User: Here are the two sequences, starting with the target, the Rieske iron-sulfur subunit of the cytochrome bc1 complex from Actinomycetes.
Target: MTDPPGIPRRTVLGCAAACALAASAGCSAGRAEDPAPFTAAATDIPVGGGVVYAERSTIITQPNPGEFQAFSTACPHQGCAVTEIRDGQLVCPCHGSRFRLADGSVERGPARDALSRRAIQVSGTDLRIT
The binder is a nanobody, numbered here simply from the first residue of its chain.
Starting binder: QVQLVESGGGLVQAGGSLRLSCAASGSTFKFNAMGWYRQAPGKQREVVATSVLGGLTYYADSVKGRFTISRDNDKNTVDLQMNNLKPEDTADYYCRALRQVPESGSESYWGQGTQVTVSS

Predicted complex (target, then binder):
């Protein structure tokens, strides 16, 4: 696997890292490829809809009662954020791609790939996203 | 080979009551949700009531206050007490059990259905 050109060595936002390893350490804020884990309340997620957690780059949906799914907000078409939930669909406003609540699959292009999943674990009334 | 078996359907006059029961077998895991859906002739299947692990319950607006869902996690059963039945409640009733898999979404298991007919 080849590294992306021009990015990985220092990484990111510029950092006074004291890392002796080949990877730029976590001295760069905000460059982590996986968003931090967080907890959401199941009661906040409408049945037949969802909630966009913009600061977490995550959408949580409840397509059927007790069925929870989590997706990245990153639209696979050109990387715009999915910011709307409309007519039972996840909507990217940039070019109008739409995705299914149940599995993030494409309902309408121009996107051709599903939204990436985030792991979601239901514990009581808490939803833990990792 | 999860199997869901419903019972308790039948013919009842309007205003009457029925209790549906569903037992799940063959599972090596816990279900996140167990509940009841119904389908009237010529209509789409719709949720009636769902019991979610952790104590949450959901009722369709059309049955709220008349139907009560209860779940026994030790026996893997879910029951639906249906009171004050109306002709509009006539449908095939299906038990659904839902497994939530954190990395890969969800799996649904369905019973064969039990018929409820409410005569006026």
């Amino acid at each position: 696997m080849t590294d992306p050109p021009g990015i990985p060595r220092r990484t990111v936002l510029g950092c006074a890292a004291a890392c002796a390893l080949a990877a730029s350490a976590g001295c760069s804020a905000g460059r982590a490829e996986d968003p931090a884990p967080f907890t959401a309340a199941a009661t906040d997620i409408p049945v037949g809809g969802g909630v966009v957690y913009a600061e977490r780059s995550t959408i949580i949906t409840q397509p059927n009662p007790g069925e929870f799914q989590a997706f990245s907000t990153a639209c696979p078409h050109q990387g715009c954020a999915v910011t709307e939930i409309r007519d039972g669909q996840l909507v990217c406003p940039c070019h109008g791609s739409r995705f299914r609540l149940a599995d993030g699959s494409v309902e309408r292009g121009p996107a051709r790939d599903a939204l990436s999943r985030r792991a979601i674990q239901v514990s009581g009334t808490d939803l833990r996203i990792t | 080979q999860v199997q869901l078996v419903e019972s308790g359907g039948g013919l009842v006059q309007a205003g009457g009551s029925l209790r549906l029961s569903c037992a799940a077998s063959g599972s090596t895991f816990k279900f996140n949700a167990m509940g009841w859906y119904r389908q009237a002739p010529g209509k789409q299947r719709e949720v009636v009531a769902t019991s979610v692990l952790g104590g949450l319950t959901y009722y369709a607006d059309s049955v709220k206050g008349r139907f009560t869902i209860s779940r026994d996690n030790d026996k893997n059963t879910v029951d639906l007490q249906m009171n004050n039945l109306k002709p509009e409640d006539t449908a095939d009733y299906y038990c659904r059990a839902l497994r939530q898999v954190p990395e890969s979404g969800s799996e649904s298991y369905w019973g064969q259905g039990t018929q409820v007919t409410v005569s006026s």
Where does the binder sit on the target?

Model: Mostly on a target loop, Asn64 to Phe68, and the neighboring strand, Ile120 to Val122, with Thr43, Val47 and Thr125 at the edge. From the binder, CDR1 supplies Asn32, which hydrogen-bonds to the backbone of target Gly66. CDR2 supplies Thr50, Val52, Leu56 and Tyr58, which lie largely over target Pro65 and its surroundings. CDR3 supplies Arg96, Leu98, Gln100, Pro102 and Ser106, which reach target Glu67, Phe68 and Ile120. Every structure here is a computer prediction, and every verdict on binding is inferred from such predictions; nothing was measured.

User: Start with S106R, late in CDR3. What does the serine do, and what happens with arginine?

Model: Ser106 hydrogen-bonds with target Glu67 and Gln69 and rests against Glu67. The mutation is predicted to diminish binding severely, so the starting design remains the baseline. The model finds no pose it trusts, so the arginine's contacts can't be read. Positive charge might seem to suit Glu67, but arginine is probably too large for a place that serine fills.

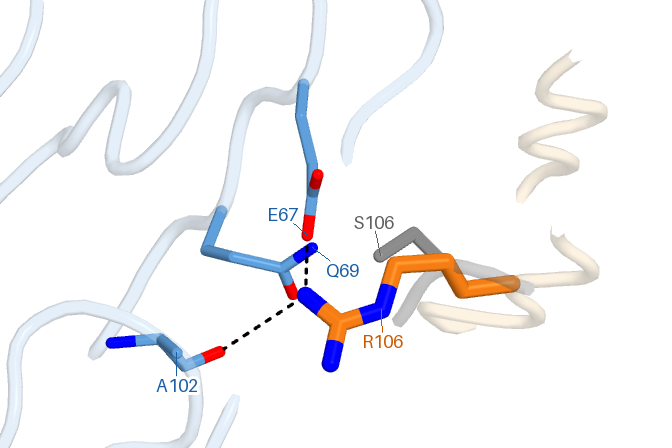
S106R on the binder, with the old side chain in gray, the new one in orange, and target residues Glu67, Gln69 and Ala102 in blue. Only one of the repeated predictions is pictured each time, with dashes for its possible hydrogen bonds; only those that persist from model to model count as bonds in the text.

User: Next is T50M, in CDR2. Does a longer, greasier side chain change much?

Model: Thr50 touches target Pro65. The candidate is predicted to bind better, and T50M is carried forward into the baseline. Met50 still lies against Pro65, and its larger nonpolar surface probably suits that proline. Elsewhere, Leu98 now also touches target Gly66 and Pro102 touches Gln121, while Gln100 loses its packing on Phe68 and Ser106 its hydrogen bond to Glu67.

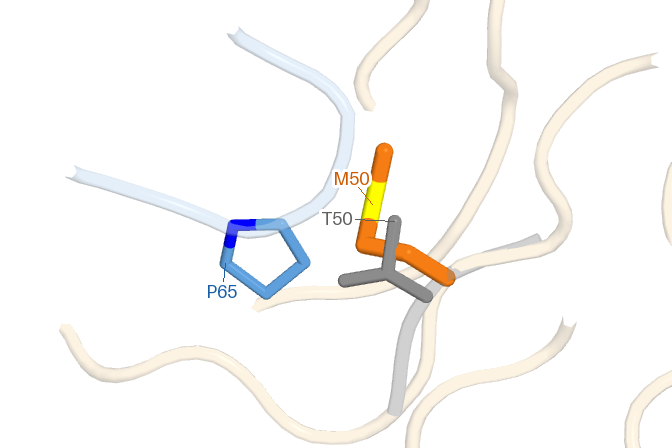
T50M on the binder, beside target Pro65.

User: On that Met50 baseline, take S106Q. Glutamine is polar like serine, but longer.

Model: In this baseline Ser106 rests against target Glu67. The mutation is expected to hurt binding badly, and the baseline stands. Yet Gln106 keeps the Glu67 contact and adds a hydrogen bond to the backbone of Gly66. Around it, Gln100 trades its bond to the backbone of Phe68 for one to that of Ile120, and Pro102 leaves Gln121. The extra length may disturb the neighbors more than the new bond repays.

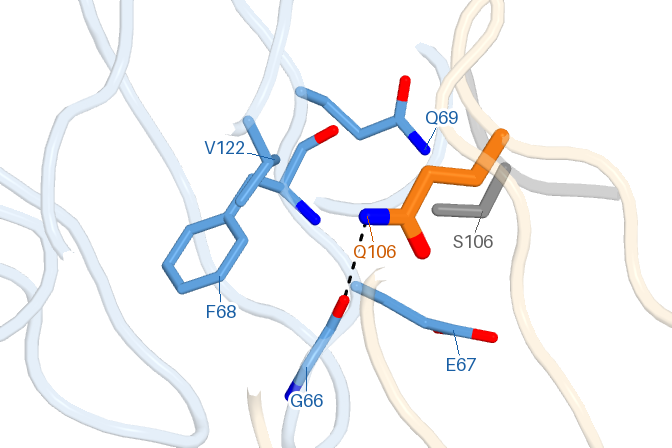
S106Q on the binder, with target residues Gly66, Glu67, Phe68, Gln69 and Val122.

User: What about Q100R, in the middle of CDR3?

Model: Gln100 hydrogen-bonds to the backbone of target Phe68 and packs against Val122. With arginine, binding is predicted to be far worse, so the baseline is unchanged. No reliable pose emerges, which leaves the new contacts unknown. A likely reason is that a bulky, charged side chain is a poor match for a spot beside nonpolar Val122.

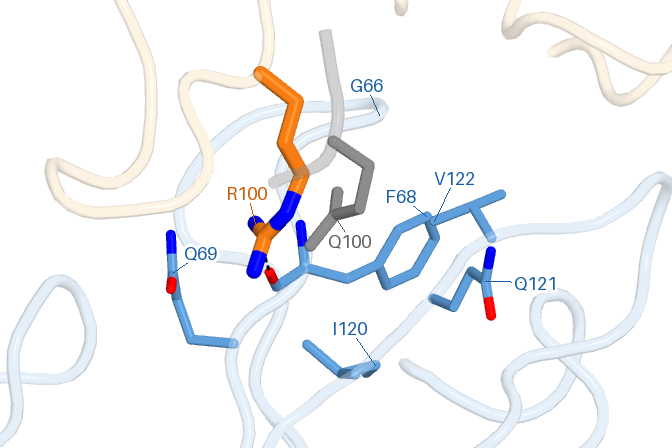
Q100R on the binder, with target residues Gly66, Phe68, Gln69, Ile120, Gln121 and Val122.

User: Now L56A, in CDR2. How much does that leucine matter?

Model: Leu56 covers target Thr43 and Thr125 at the edge of the site. Trimming it to alanine is expected to hurt, and the baseline stays put. Ala56 makes no lasting contact with the target. The simplest reading is that the shorter side chain no longer reaches, so nonpolar contact is lost.

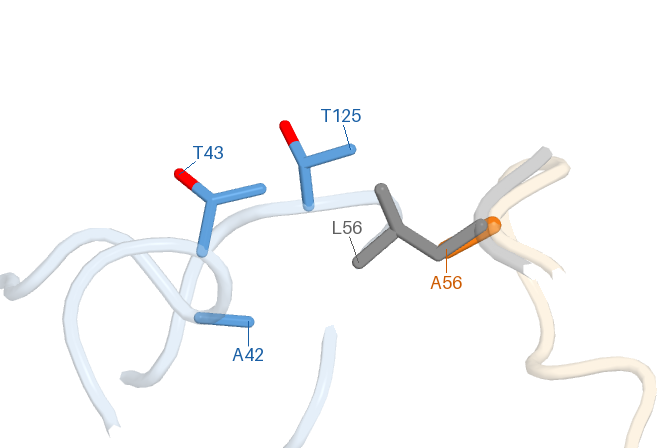
L56A on the binder, near target residues Ala42, Thr43 and Thr125.

User: And Y58K, also in CDR2?

Model: Tyr58 packs against target Val47 and Pro65. The swap to lysine is predicted to diminish binding drastically, and it is not kept. The model offers no dependable pose, so Lys58 can't be placed. Lysine has no aromatic ring and brings a charge, which probably suits the nonpolar valine and proline poorly.

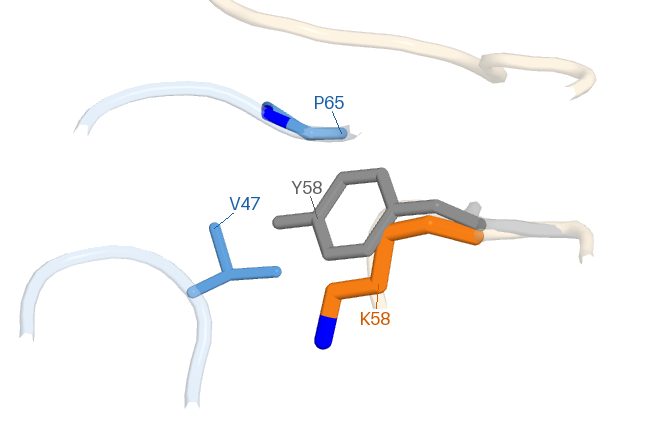
Y58K on the binder, with target residues Val47 and Pro65.

User: Consider L98F, in CDR3. That keeps the position nonpolar but makes it aromatic.

Model: Leu98 packs against target Gly66 and Glu67. The candidate is predicted to bind about as well as the baseline, which therefore stays. Phe98 touches Asn64 and Glu67. Binder Ala33 gains contact with Gly66, and Tyr37 a hydrogen bond to Asn64, but Arg96 loses its salt bridge with Glu67. These gains and losses may roughly cancel.

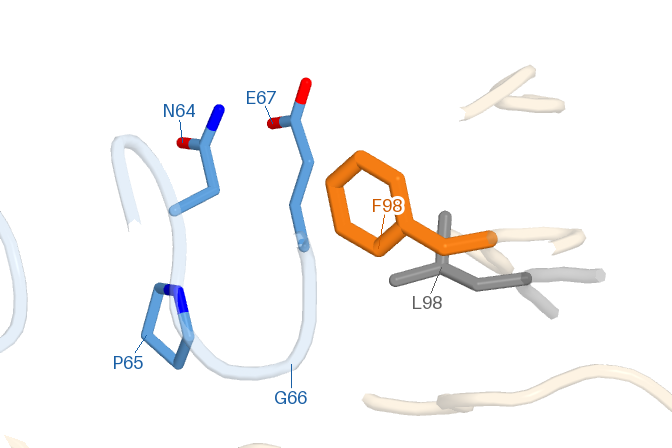
L98F on the binder, with target residues Asn64, Pro65, Gly66 and Glu67.

User: Same position, different shape: L98I?

Model: The starting contacts are the same, Leu98 against target Gly66 and Glu67. This mutation is predicted to boost binding, so the baseline now carries both T50M and L98I. Ile98 itself keeps only Glu67. The gains lie around it: Ala33 touches Gly66, Tyr37 hydrogen-bonds to Asn64, and Gln100 packs on Phe68. Isoleucine may simply let its neighbors settle better, though the contacts don't prove that.

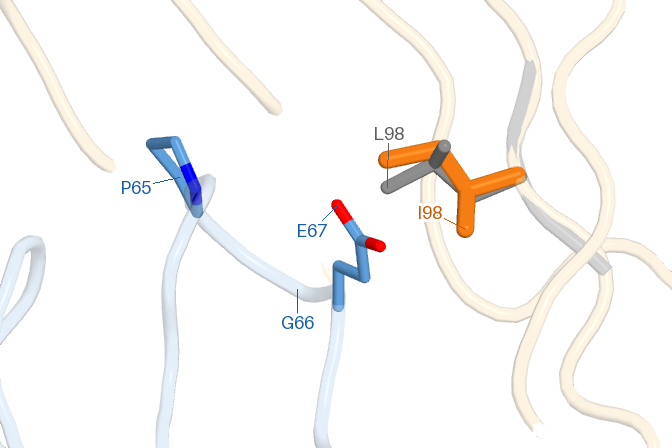
L98I on the binder, with the old binder laid onto the new pose and target residues Pro65, Gly66 and Glu67 shown.

User: With Ile98 in place, does S106Q deserve a second look?

Model: In the new baseline Ser106 hydrogen-bonds with target Glu67 and Gln69 and packs against Glu67. Again binding is predicted to be far worse, and the baseline holds. Gln106 touches Glu67 and Phe68 and bonds to the backbone of Phe68, a bond that Gln100 gives up as it shifts to the backbone of Ile120 and packs on Gln121. The Ala33 and Tyr37 contacts disappear too. The longer side chain seems to displace its neighbors.

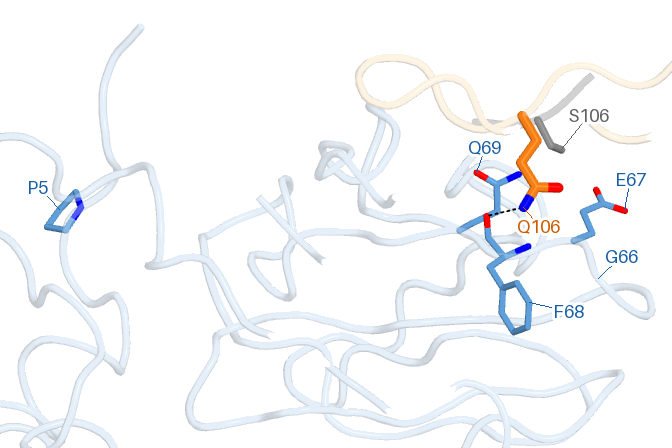
S106Q on the binder carrying Ile98, with target residues Pro5, Gly66, Glu67, Phe68 and Gln69.

User: Try S104Y, also in CDR3, facing target Arg117.

Model: Ser104 makes only slight contact with Arg117. Tyrosine there is predicted to make binding worse, so the baseline is kept. Tyr104 has no more hold on Arg117 than serine did. The contacts don't explain the loss; a large ring that gains no partner may just be awkward at this edge.

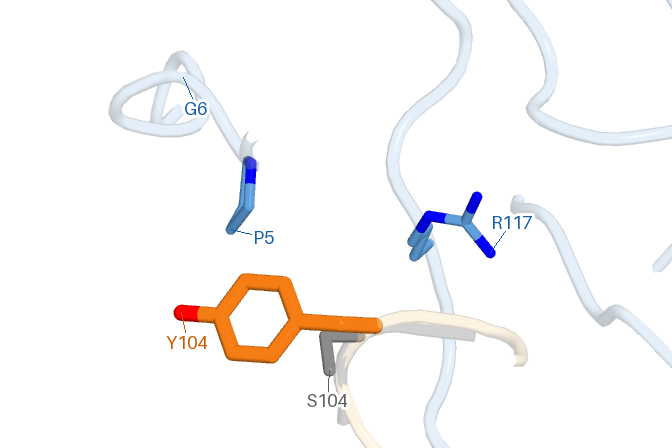
S104Y on the binder, with target residues Pro5, Gly6 and Arg117.

User: G54D, in CDR2, adds a negative charge. What does the glycine touch?

Model: Gly54 just grazes target Gly124 and Thr125. The mutation is expected to leave binding about the same, and it is not adopted. Asp54 packs on Gly124, while Val52 and Leu53 pick up contacts with Pro65, Phe68 and Val122. Against that, Ala33 loses Gly66, Tyr37 loses its bond to Asn64, and Ser106 loses its bond to Glu67. It looks like an even trade.

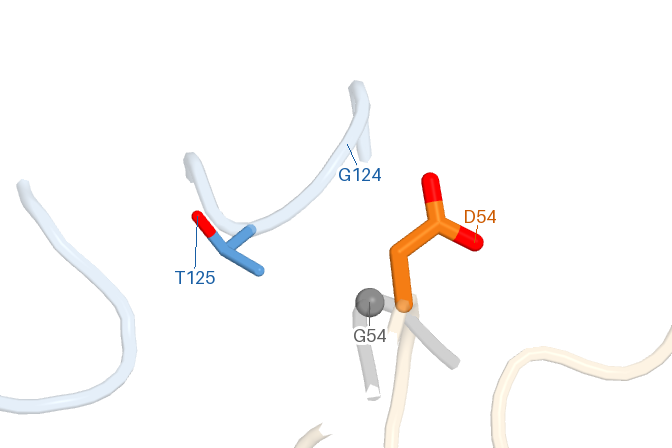
G54D on the binder, with target residues Gly124 and Thr125.

User: What of P102S, in CDR3?

Model: Pro102 pairs backbone to backbone with target Ile120 through a hydrogen bond, and packs on Gln121. Serine is predicted to diminish binding greatly, so proline stays in the baseline. Ser102 bonds to the backbone of Ile120 through its side chain instead, and the packing on Gln121 is gone. That side-chain bond is probably a poor substitute for the lost backbone pairing and packing.

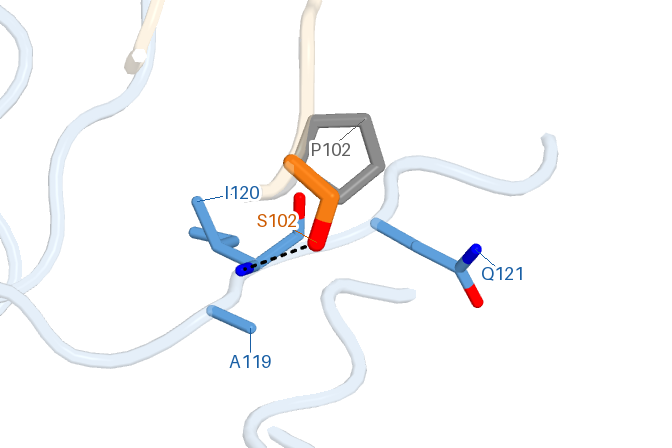
P102S on the binder, with target residues Ala119, Ile120 and Gln121.

User: Would P102L, which stays nonpolar, behave differently?

Model: The proline starts from the same two contacts, with target Ile120 and Gln121. Leucine is also predicted to bind worse, though the drop is smaller than with serine, and the baseline doesn't change. Leu102 keeps its packing on Gln121 but loses the backbone bond to Ile120. Nonpolar bulk alone, then, probably doesn't replace what proline provides.

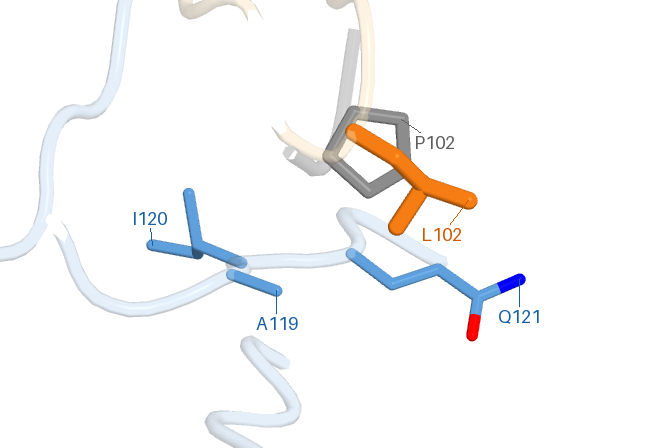
P102L on the binder, with target residues Ala119, Ile120 and Gln121.

User: Back to position 104, with S104A this time?

Model: Ser104 has only that faint contact with target Arg117. Removing its hydroxyl is predicted to make no real difference, and the baseline keeps serine. Ala104 grazes Arg117 in the same way. The hydroxyl probably does little for binding here.

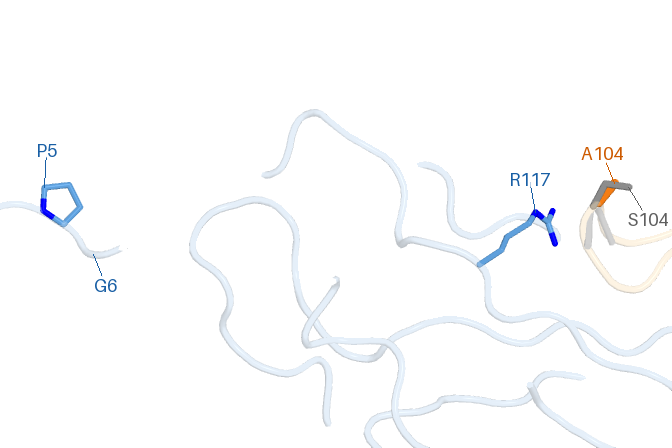
S104A on the binder, with target residues Pro5, Gly6 and Arg117.

User: Now CDR1: N32E swaps an amide for an acid of similar size.

Model: Asn32 hydrogen-bonds to the backbone of target Gly66 and packs on Val122. The candidate is predicted to bind much worse, so asparagine remains. Glu32 still touches Val122, but the bond to Gly66 is gone, as are Tyr37's bond to Asn64 and Ile98's contact with Glu67. A negative charge close to target Glu67 is a plausible cause.

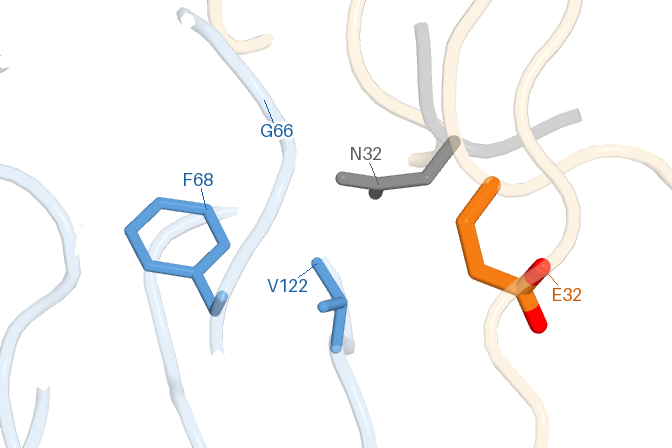
N32E on the binder, with target residues Gly66, Phe68 and Val122.

User: At position 106, what if the side chain goes altogether, with S106G?

Model: Ser106 has its hydrogen bonds to target Glu67 and Gln69 to lose. Even so, binding is expected to stay about level, and the baseline is not replaced. Gly106 only skims Glu67, Phe68 and Gln69. The serine's bonds therefore seem to add little overall, perhaps because they are exposed to water.

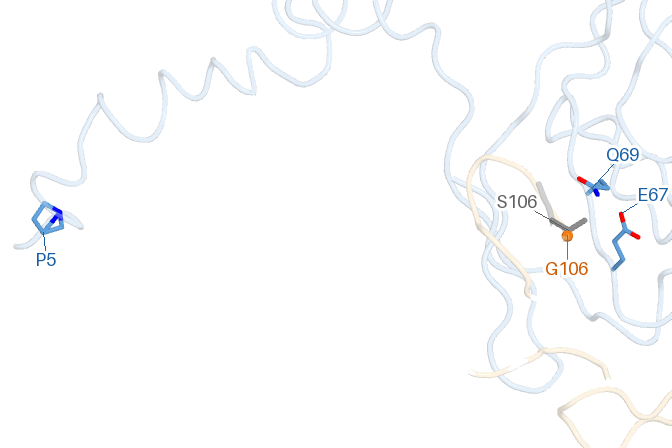
S106G on the binder, with target residues Pro5, Glu67 and Gln69.

User: And E103A, in CDR3?

Model: Glu103 lightly touches target Arg117 and Ala119. Its loss is predicted to weaken binding, so glutamate stays. Ala103 has the same light contacts, so these don't account for the drop. One possibility is a longer-range attraction between glutamate's negative charge and Arg117.

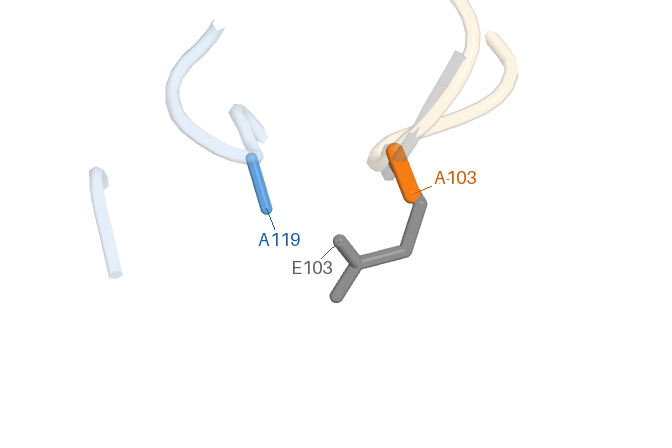
E103A on the binder, with target residue Ala119.

User: Which design comes out best overall, then?

Model: The one carrying T50M and L98I, predicted to bind better than the start, with an interface modelled at moderate confidence.
Best design: QVQLVESGGGLVQAGGSLRLSCAASGSTFKFNAMGWYRQAPGKQREVVAMSVLGGLTYYADSVKGRFTISRDNDKNTVDLQMNNLKPEDTADYYCRAIRQVPESGSESYWGQGTQVTVSS

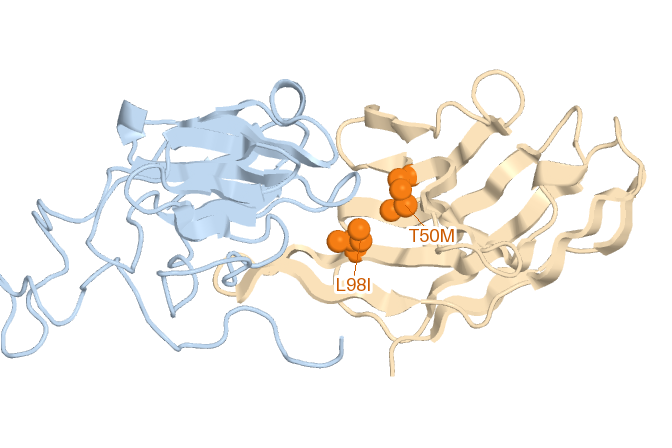
The whole complex, with the target in pale blue, the binder in pale orange, and the side chains at positions 50 and 98, which differ from the start, as orange spheres.

User: So what does this target want from a binder?

Model: The predictions favor a nonpolar surface over target Pro65 and its surroundings: methionine at 50, tyrosine rather than lysine at 58, and leucine rather than alanine at 56 to reach Thr43 and Thr125. At 98, a nonpolar side chain works, with isoleucine favored over leucine or phenylalanine.

They also favor keeping the polar side chains that meet the target's backbone, Asn32 at Gly66 and Gln100 at Phe68; a charged replacement is predicted to be costly at either. Proline suits position 102, where both serine and leucine lose the backbone pairing with Ile120.

Position 106 wants something small: serine and glycine are predicted to do about equally well, while glutamine and arginine do far worse, even with Glu67 nearby. At 104, serine or alanine is preferred to tyrosine. Glutamate is favored over alanine at 103, for reasons the contacts leave open, and aspartate at 54 brings no clear gain. In short, the predictions advise against bulk or charge where the fit is already close, and against counting a new hydrogen bond as a gain if it displaces its neighbors.